# Redesigning a nanobody against the DUF7683 domain-containing protein, one mutation at a time

Target, the DUF7683 domain-containing protein from Emticicia: MEEVQRIIAYYNKESEDLVGEYPINLSLDILNTIFVPSPEDDIHLYFVYEIKENQATVLKKYTNIEFDFSNYSYFLECYNVSS

Starting nanobody, numbered straight along the chain: QVQLQESGGGLVQAGGSLRLSCAASERNFENYAMGWFRQGPGKEREFAAAIIVINRRKYYADSVKGRFTISRDNDKNTVYLQMNSLKPDDTAVYYCAALLYKGGLPPRDLEEYDYWGQGTQVTVSS

Predicted complex (target, then binder):
Amino acid sequence: MEEVQRIIAYYNKESEDLVGEYPINLSLDILNTIFVPSPEDDIHLYFVYEIKENQATVLKKYTNIEFDFSNYSYFLECYNVSS
Amino acid sequence: QVQLQESGGGLVQAGGSLRLSCAASERNFENYAMGWFRQGPGKEREFAAAIIVINRRKYYADSVKGRFTISRDNDKNTVYLQMNSLKPDDTAVYYCAALLYKGGLPPRDLEEYDYWGQGTQVTVSS
């Protein structure tokens, strides 16, 4: 994947339906302070990563997202731009 | 290395229901997409449904939307395909497949899937 758009997507916990997404434009340097690559060779964070309260605490410093973990699950996701 | 075992196939009358299961040998599946593909008599293997394990995002072929539901078990490395309102055209060998999902495109392309089960026969009689 040469050119990507990262988003924070959120899903209804009960229905599991996608509710919405926030495009994000954070550098890998910042994202790597928040997420640990898993598997460890995913250094560009292309995989899907769950955002829990500890990641949200840091992400709030860079985004205007109001996290509501009572109702939603949040994920960092990566998609091709030119598709 | 991932090993997949399907179960739950069988013979059912049109309008009936079946639930397929796919048990995976690997317990750490969160980085995978799990898919169901099917091959009817004289046909190519085709996409039916997939789920991204970690966020549970689901994808369906148009031919099964509203009738089939893919899901996963929180406590087990097991994926399910609930098949309702079955039609004779749903007769096929159903294969479970797994793909180490690195984002980008929806996981619908059978050529992207690295691991496959042996398949389970579903036969829908009129």
């Amino acid at each position: 994947m040469e050119e990507v758009q990262r988003i924070i997507a959120y899903y209804n916990k009960e229905s599991e339906d996608l509710v919405g997404e926030y495009p994000i434009n954070l550098s890998l340097d910042i994202l790597n302070t928040i997420f640990v690559p898993s598997p460890e060779d995913d250094i560009h964070l292309y995989f899907v990563y769950e955002i829990k309260e500890n990641q949200a605490t840091v992400l709030k410093k860079y985004t205007n997202i109001e996290f509501d973990f009572s109702n939603y699950s949040y994920f960092l996701e990566c998609y091709n731009v030119s598709s | 290395q991932v090993q997949l075992q399907e179960s739950g196939g069988g013979l059912v009358q049109a309008g009936g229901s079946l639930r397929l299961s796919c048990a995976a040998s690997e317990r750490n599946f969160e980085n995978y997409a799990m898919g169901w593909f099917r091959q009817g008599p004289g046909k190519e293997r085709e996409f039916a449904a997939a789920i991204i394990v970690i966020n549970r995002r689901k994808y369906y072929a148009d031919s099964v939307k509203g009738r089939f539901t893919i899901s996963r078990d929180n406590d087990k490395n097991t994926v399910y395909l609930q098949m309702n309102s079955l039609k004779p055209d749903d007769t096929a060998v159903y294969y479970c497949a797994a793909l180490l999902y690195k984002g980008g495109l929806p996981p619908r392309d059978l050529e992207e899937y690295d691991y496959w089960g042996q398949g389970t026969q579903v036969t829908v009689s009129s």

Every structure and every effect on binding described here is computed from models, and none has been tested at the bench.

## Glycine 104 to leucine

Does the nanobody bind the target better with glycine 104 changed to leucine? Gly104 sits in CDR3. It has no side chain to offer, and its one contact is a backbone-to-backbone hydrogen bond with the target's Cys78.

Result: Yes, better, according to the prediction. Leu104 keeps the bond to Cys78, adds a second backbone hydrogen bond with the target's Asn80, and lays its side chain against Tyr46 and Asn80. Elsewhere, the nanobody's Arg57 now packs against the target's Leu18. The likely reason is that a greasy side chain covers target surface that glycine leaves bare. This candidate becomes the current lead, so leucine 104 is carried forward.

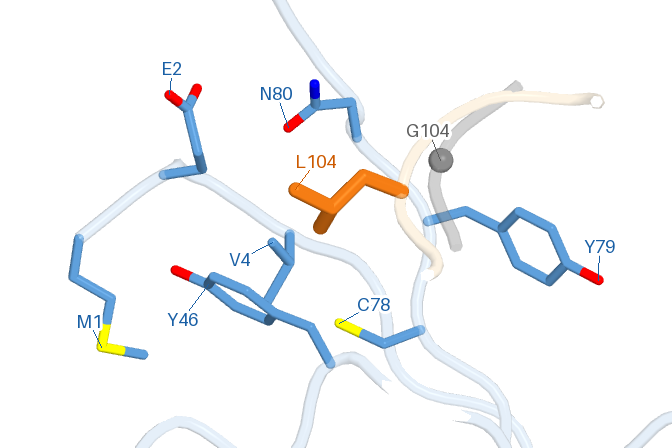
Glycine 104 to leucine, with the old residue in gray, the new side chain in orange and the target's Tyr46, Cys78 and Asn80 among the residues in blue. Only one of the repeated predictions is pictured each time, with dashes for its possible hydrogen bonds; some don't hold up in repeat predictions, and the text doesn't count them.

## Leucine 104 to isoleucine

Determine whether binding rises after leucine 104 is changed to isoleucine. In the current lead, Leu104 packs on the target's Tyr46 and Asn80 and makes backbone hydrogen bonds with Cys78 and Asn80.

Result: No, it is predicted to fall. Ile104 still packs on Tyr46 and Asn80, but both backbone hydrogen bonds are gone from the model. Gly103 forms a new one with Tyr46, and Lys102 now packs there too, while Arg57 loses its packing on Tyr11 and Leu18. Isoleucine is as greasy as leucine but branches closer to the backbone, which may suit this strand-like pairing less well. Leucine 104 stays.

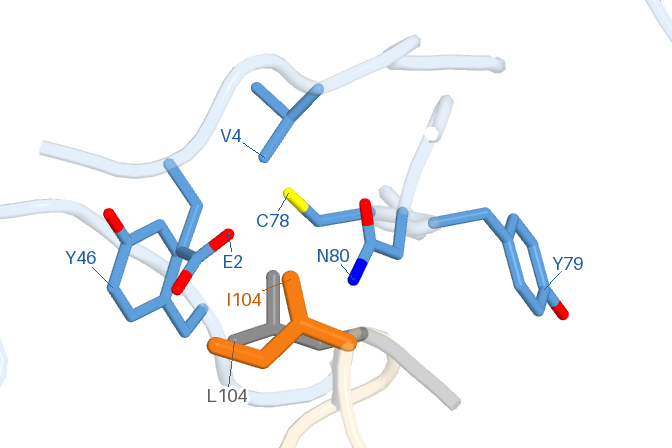
Leucine 104 to isoleucine, shown beside the target's Tyr46, Cys78 and Asn80.

## Asparagine 55 to tryptophan

Can I order asparagine 55 to tryptophan without worrying about losing binding? Asn55, in CDR2, is busy: it hydrogen-bonds to the target's Tyr11 and Glu77 and packs against Tyr11, Val48 and Phe75.

Result: No, binding likely drops, and by a large margin. With Trp55 the model no longer settles on a trustworthy way of docking, so there are no new contacts worth reading. Tryptophan is far bulkier than asparagine and cannot replace its pair of hydrogen bonds, which probably makes it a poor fit here. The current lead keeps asparagine.

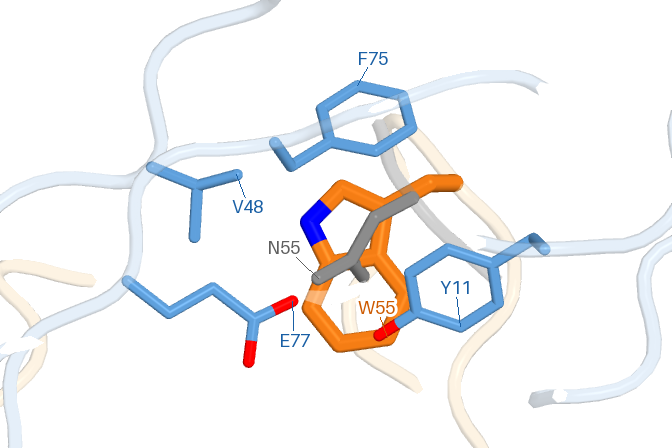
Asparagine 55 to tryptophan, with the target's Tyr11, Val48, Phe75 and Glu77.

## Arginine 57 to valine

Does the nanobody bind the target better with arginine 57 changed to valine? Arg57 is another CDR2 residue. It forms salt bridges with the target's Glu21 and Glu77, hydrogen-bonds to Tyr11 and Tyr79, and packs on Tyr11 and Leu18.

Result: No, much worse by the prediction. The docked arrangement again becomes unreliable, leaving no contacts to interpret for Val57. Valine is short and uncharged, so it cannot answer the two target glutamates, and that is the likeliest cause. Arginine 57 remains in the current lead.

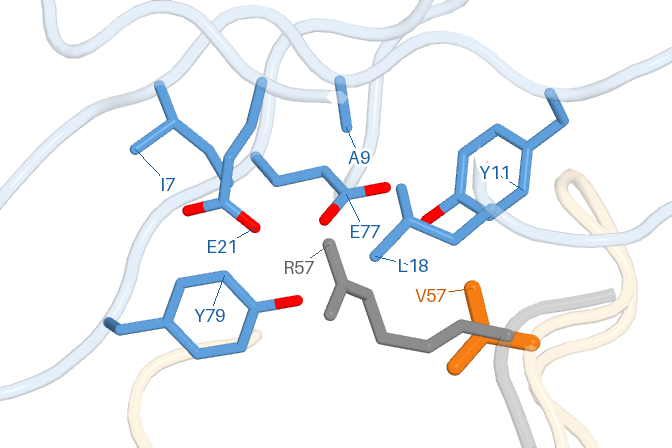
Arginine 57 to valine, with the target's Tyr11, Leu18, Glu21, Glu77 and Tyr79 among the residues drawn.

## Isoleucine 54 to glutamate

Determine whether binding rises after isoleucine 54 is changed to glutamate. Ile54, also in CDR2, rests against the target's Val48.

Result: No, it is expected to fall. Glu54 still lies against Val48, but two contacts with the target's Phe47 vanish, one from Asn31 in CDR1 and one from Leu100 in CDR3. A charged side chain is probably a poor partner for a greasy valine. The current lead is unchanged.

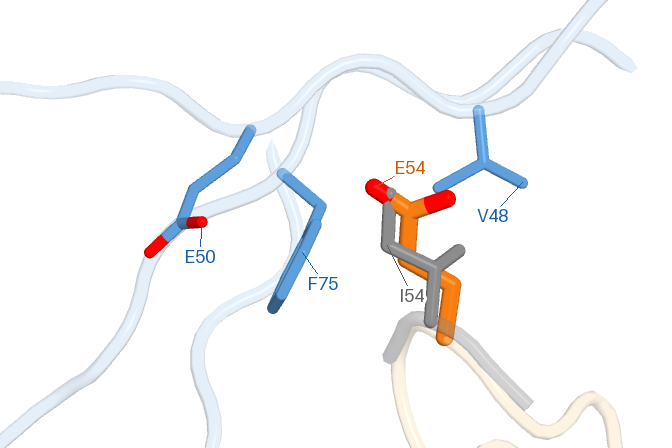
Isoleucine 54 to glutamate, beside the target's Val48, Glu50 and Phe75.

## Arginine 56 to serine

Can I order arginine 56 to serine without worrying about losing binding? Arg56 in CDR2 packs on the target's Glu16 and forms a salt bridge with it.

Result: Yes, binding should improve. Ser56 stays against Glu16 and hydrogen-bonds to it, while Arg72, in the nanobody's framework, picks up a salt bridge with the same glutamate. That substitute may cover the loss of Arg56's charge, though the contacts don't show why the candidate should come out ahead rather than level. Serine 56 joins leucine 104 in the current lead.

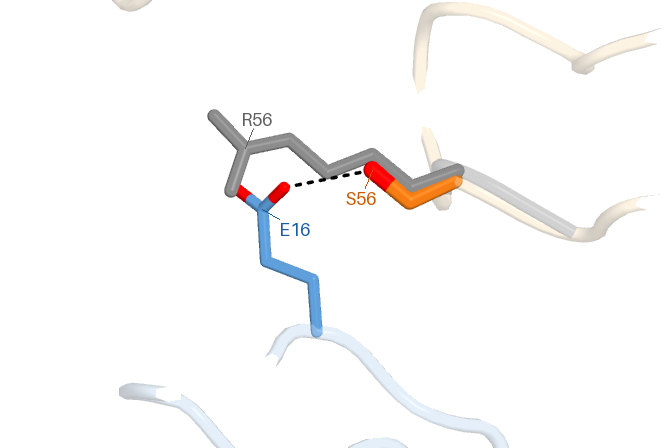
Arginine 56 to serine, facing the target's Glu16.

## Leucine 104 to asparagine

Does the nanobody bind the target better with leucine 104 changed to asparagine? Leu104 still packs on the target's Tyr46 and Asn80, with backbone hydrogen bonds to Cys78 and Asn80.

Result: No, far worse in the prediction. Asn104 hydrogen-bonds to the target's Glu2, packs on Tyr79 and Asn80, and keeps the backbone bond with Cys78 but not the one with Asn80. Lys102 and Gly103 take up contacts with Tyr46, while Asn55 loses Val48 and Leu105 loses Asn80. The new polar contact apparently doesn't repay the loss of leucine's greasy surface. Leucine is retained.

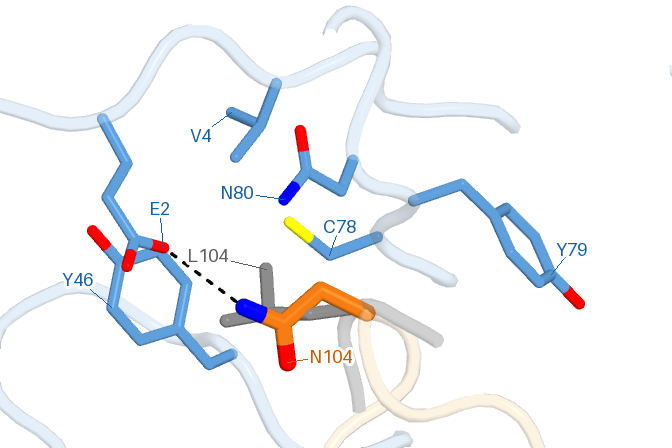
Leucine 104 to asparagine, with the target's Glu2, Tyr46, Cys78, Tyr79 and Asn80.

## Leucine 104 to glycine

Determine whether binding rises after leucine 104 is changed to glycine. This restores the original residue, now with serine 56 in place, and removes the side chain that packs on the target's Tyr46 and Asn80.

Result: No, the model has it falling. Gly104 keeps both backbone hydrogen bonds, to Cys78 and Asn80, but the side-chain packing is gone. So are Arg72's salt bridge with Glu16, Tyr101's contact with Val48 and Leu105's with Asn80. Since the backbone bonds survive, the leucine side chain itself probably matters, directly or by steadying its neighbors. The current lead stands.

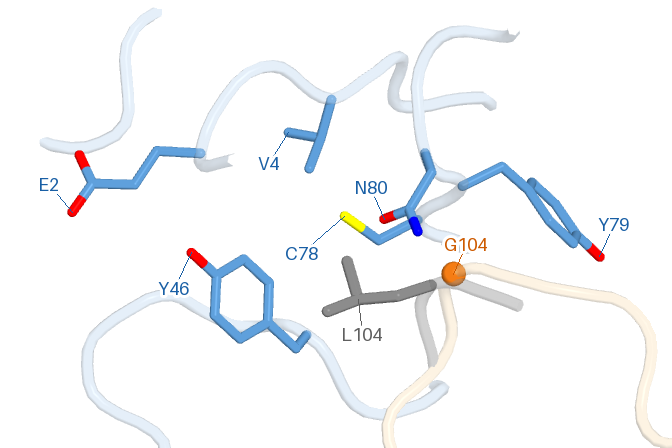
Leucine 104 to glycine, beside the target's Tyr46, Cys78 and Asn80.

## Leucine 104 to valine

Can I order leucine 104 to valine without worrying about losing binding? The residue being replaced is the same one, packed on the target's Tyr46 and Asn80 and bonded through its backbone to Cys78 and Asn80.

Result: No, binding likely drops, and steeply. Val104 still packs on Tyr46 and Asn80 and keeps the backbone bond with Cys78, but loses the one with Asn80. Gly103 and Lys102 shift onto Tyr46, and Leu105 lets go of Asn80. Valine, like isoleucine, branches next to the backbone, which may be unwelcome here. Even so, the contacts don't explain why it fares worse than having no side chain at all. Leucine 104 is kept.

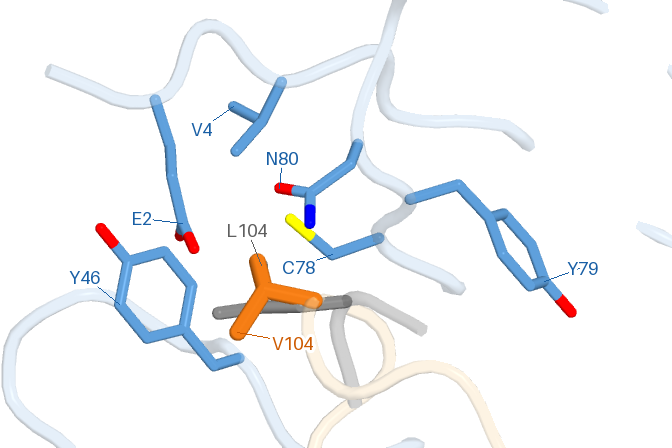
Leucine 104 to valine, with the target's Tyr46, Cys78 and Asn80.

## Leucine 100 to glutamine

Does the nanobody bind the target better with leucine 100 changed to glutamine? Leu100 is in CDR3, and its only contact is packing on the target's Phe47.

Result: No, about the same, as far as the model can tell. Gln100 makes no lasting contact with the target, yet the prediction hardly moves. The likely reading is that leucine gains little from Phe47. With no improvement, the current lead keeps leucine 100.

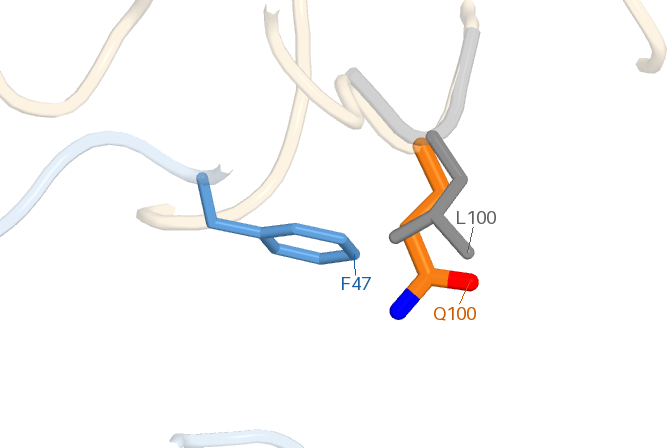
Leucine 100 to glutamine, beside the target's Phe47.

## Isoleucine 54 to glutamate, with serine at 56

Determine whether binding rises after isoleucine 54 is changed to glutamate, this time in a current lead that carries serine 56. Here Ile54 packs on both Val48 and Phe75 of the target.

Result: No, it is again predicted to fall. Glu54 touches the same two residues, but its negative charge now lies close to the target's Glu50. Like charges repel, and a charged group gains little from greasy neighbors, so either effect could contribute. Isoleucine 54 stays.

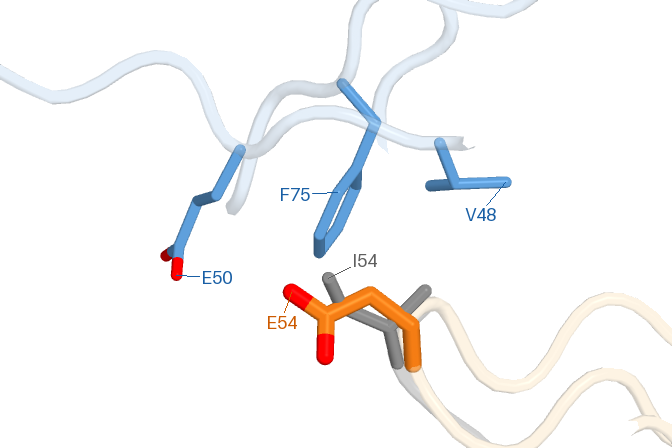
Isoleucine 54 to glutamate in the serine 56 background, with the target's Val48, Glu50 and Phe75.

## Tyrosine 101 to glycine

Can I order tyrosine 101 to glycine without worrying about losing binding? Tyr101, in CDR3, packs its ring on the target's Val48.

Result: No, binding likely drops. Gly101 merely grazes the target's Ser38, Pro39, Asp42 and Phe47. Ala33 and Ile52 move onto Phe47, and Ile52 also reaches Val48, but Asn55 loses Val48, Lys102 loses Phe47 and Leu104 loses its backbone bond with Cys78. Removing a large aromatic side chain probably leaves a gap that these shifts don't make good. The current lead keeps tyrosine 101.

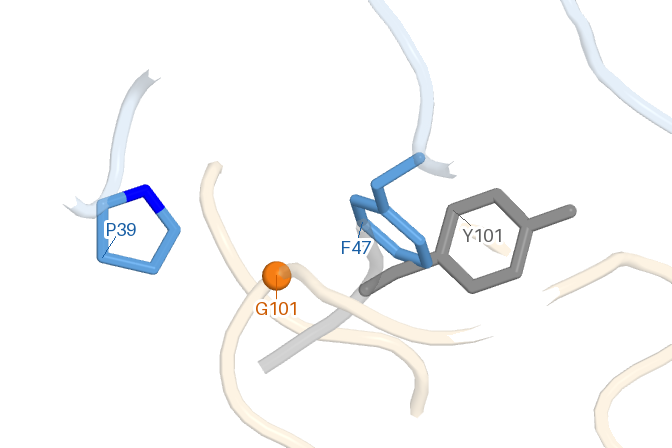
Tyrosine 101 to glycine, with the old binder laid onto the new pose near the target's Pro39 and Phe47.

## Tyrosine 59 to glutamine

Does the nanobody bind the target better with tyrosine 59 changed to glutamine? Tyr59 lies at the CDR2 end of the interface and only brushes the target's Tyr79.

Result: No, far worse by the prediction. The model loses its grip on how the two proteins dock, so Gln59 has no dependable contacts to describe. So slight a contact doesn't explain so large a drop. Tyrosine 59 remains.

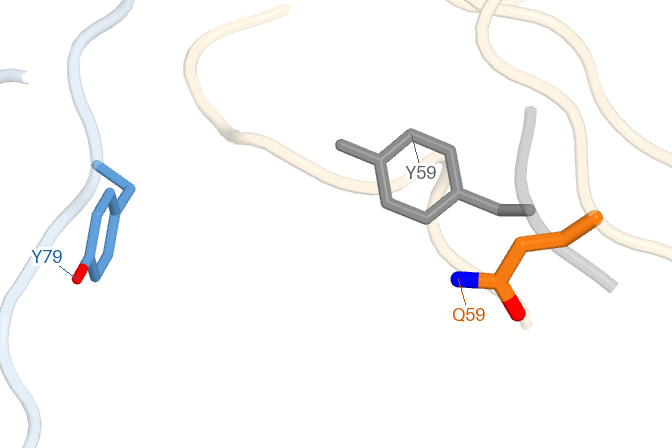
Tyrosine 59 to glutamine, beside the target's Tyr79.

## Arginine 57 to tyrosine

Determine whether binding rises after arginine 57 is changed to tyrosine. Arg57 still has its salt bridges with the target's Glu21 and Glu77, its hydrogen bonds to Tyr11 and Tyr79, and its packing on Tyr11 and Leu18.

Result: No, it is predicted to fall a long way. Tyr57 packs on Tyr11 and Leu18 just as arginine does, but every salt bridge and hydrogen bond is lost, and Asn55 no longer packs on Val48. Contact area alone seems not to be enough; the missing positive charge is the likely culprit. Arginine is kept.

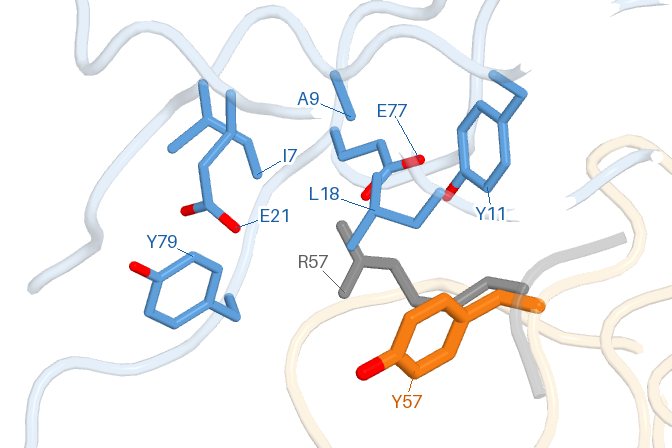
Arginine 57 to tyrosine, with the target's Tyr11, Leu18, Glu21, Glu77 and Tyr79 among the residues drawn.

## Arginine 57 to lysine

Can I order arginine 57 to lysine without worrying about losing binding? The same arginine contacts are at stake, but lysine is also positively charged.

Result: Yes, binding should hold steady. Lys57 keeps the salt bridge with the target's Glu77, the hydrogen bond to Tyr79 and the packing on Tyr11. It gives up Glu21 and Leu18, and Arg72's salt bridge with Glu16 disappears as well. Keeping the positive charge is probably what spares this candidate the losses predicted for valine and tyrosine. It offers no gain, so arginine 57 stays in the current lead.

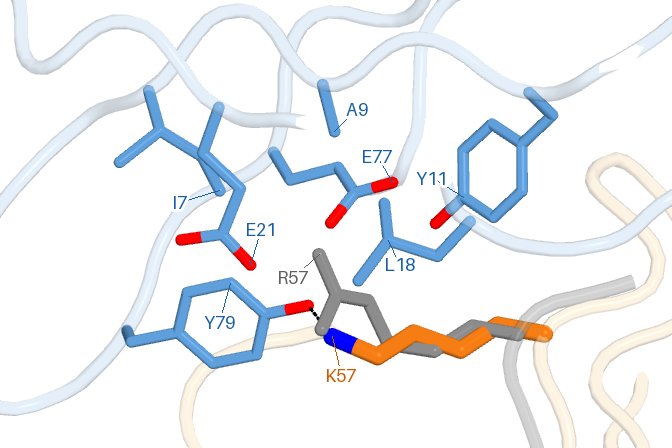
Arginine 57 to lysine, with the target's Tyr11, Leu18, Glu21, Glu77 and Tyr79 among the residues drawn.

## Leucine 100 to tyrosine

Does the nanobody bind the target better with leucine 100 changed to tyrosine? Leu100 packs on the target's Phe47, its sole contact.

Result: Yes, better, the model suggests. Tyr100 packs on the same phenylalanine, and no other contact changes. A larger, aromatic side chain is probably a better match for an aromatic partner than leucine is. Tyrosine 100 joins serine 56 and leucine 104 in the current lead.

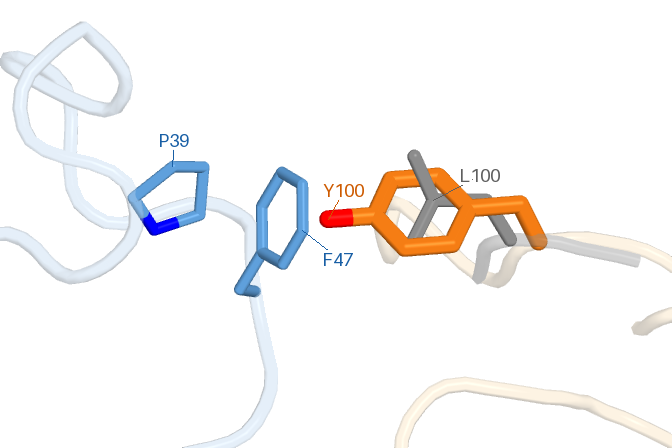
Leucine 100 to tyrosine, with the target's Pro39 and Phe47.

## Isoleucine 54 to leucine

Determine whether binding rises after isoleucine 54 is changed to leucine. Ile54 packs on the target's Val48 in this current lead.

Result: No, it is predicted to stay flat. Leu54 packs on Val48 and also on Phe75, and the side chain of Ser56 now hydrogen-bonds to the backbone of the target's Glu16. Isoleucine and leucine are alike in size and greasiness, which likely explains the even result. Isoleucine 54 is left in place.

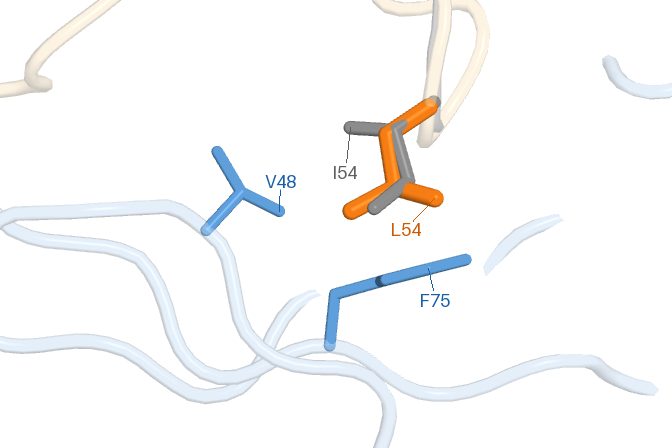
Isoleucine 54 to leucine, beside the target's Val48 and Phe75.

## Serine 56 to alanine

Can I order serine 56 to alanine without worrying about losing binding? In the current lead, Ser56 does little more than skim the target's Tyr11 and Glu16.

Result: Yes, binding should hold steady. Ala56 skims Glu16 alone, and Leu104 gains packing on the target's Cys78. Serine's hydroxyl group probably contributes little here, so losing it costs little. Serine 56 stays.

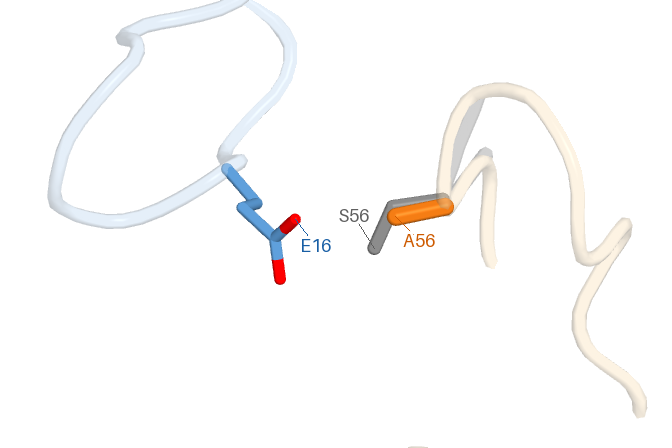
Serine 56 to alanine, facing the target's Glu16.

## The best design

The best candidate overall carries arginine 56 to serine, leucine 100 to tyrosine and glycine 104 to leucine, and is predicted to bind far better than the starting nanobody.

Final nanobody: QVQLQESGGGLVQAGGSLRLSCAASERNFENYAMGWFRQGPGKEREFAAAIIVINSRKYYADSVKGRFTISRDNDKNTVYLQMNSLKPDDTAVYYCAALYYKGLLPPRDLEEYDYWGQGTQVTVSS

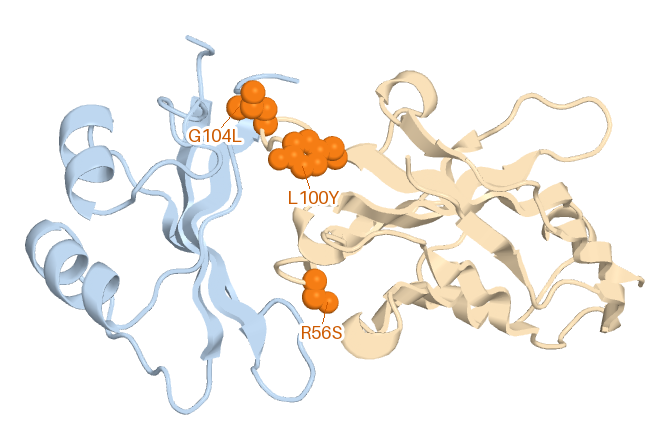
The whole final complex, with the target in pale blue, the nanobody in pale orange and the side chains that differ from the start as orange spheres.

## What this target wants from a binder

The predictions favor a nanobody that holds this target mainly through CDR2 and CDR3. At position 57 they favor a positive charge, to answer the target's Glu77 and, with arginine, Glu21 as well. Lysine serves about as well as arginine, whereas valine and tyrosine look very costly.

Position 54 calls for a greasy side chain against Val48 and Phe75. Isoleucine and leucine look interchangeable, and glutamate is best avoided. Asparagine 55 combines hydrogen bonds to Tyr11 and Glu77 with close packing, and bulky tryptophan appears not to fit. Position 56 is more forgiving: serine is favored over arginine, alanine matches serine, and the framework's Arg72 can pair with Glu16 in some models.

In CDR3, leucine is the clear preference at 104, where it packs on Tyr46 and Asn80 while its backbone bonds with Cys78 and Asn80. Glycine, isoleucine, valine and asparagine are all predicted to be worse, so greasiness alone is not enough. Position 100 favors an aromatic tyrosine against Phe47, with leucine and glutamine roughly level behind it. Tyrosine 101 is worth keeping for its packing on Val48, at least in preference to glycine. Tyrosine 59 should also be left alone, since glutamine there is predicted to be very damaging, for reasons the contacts don't reveal.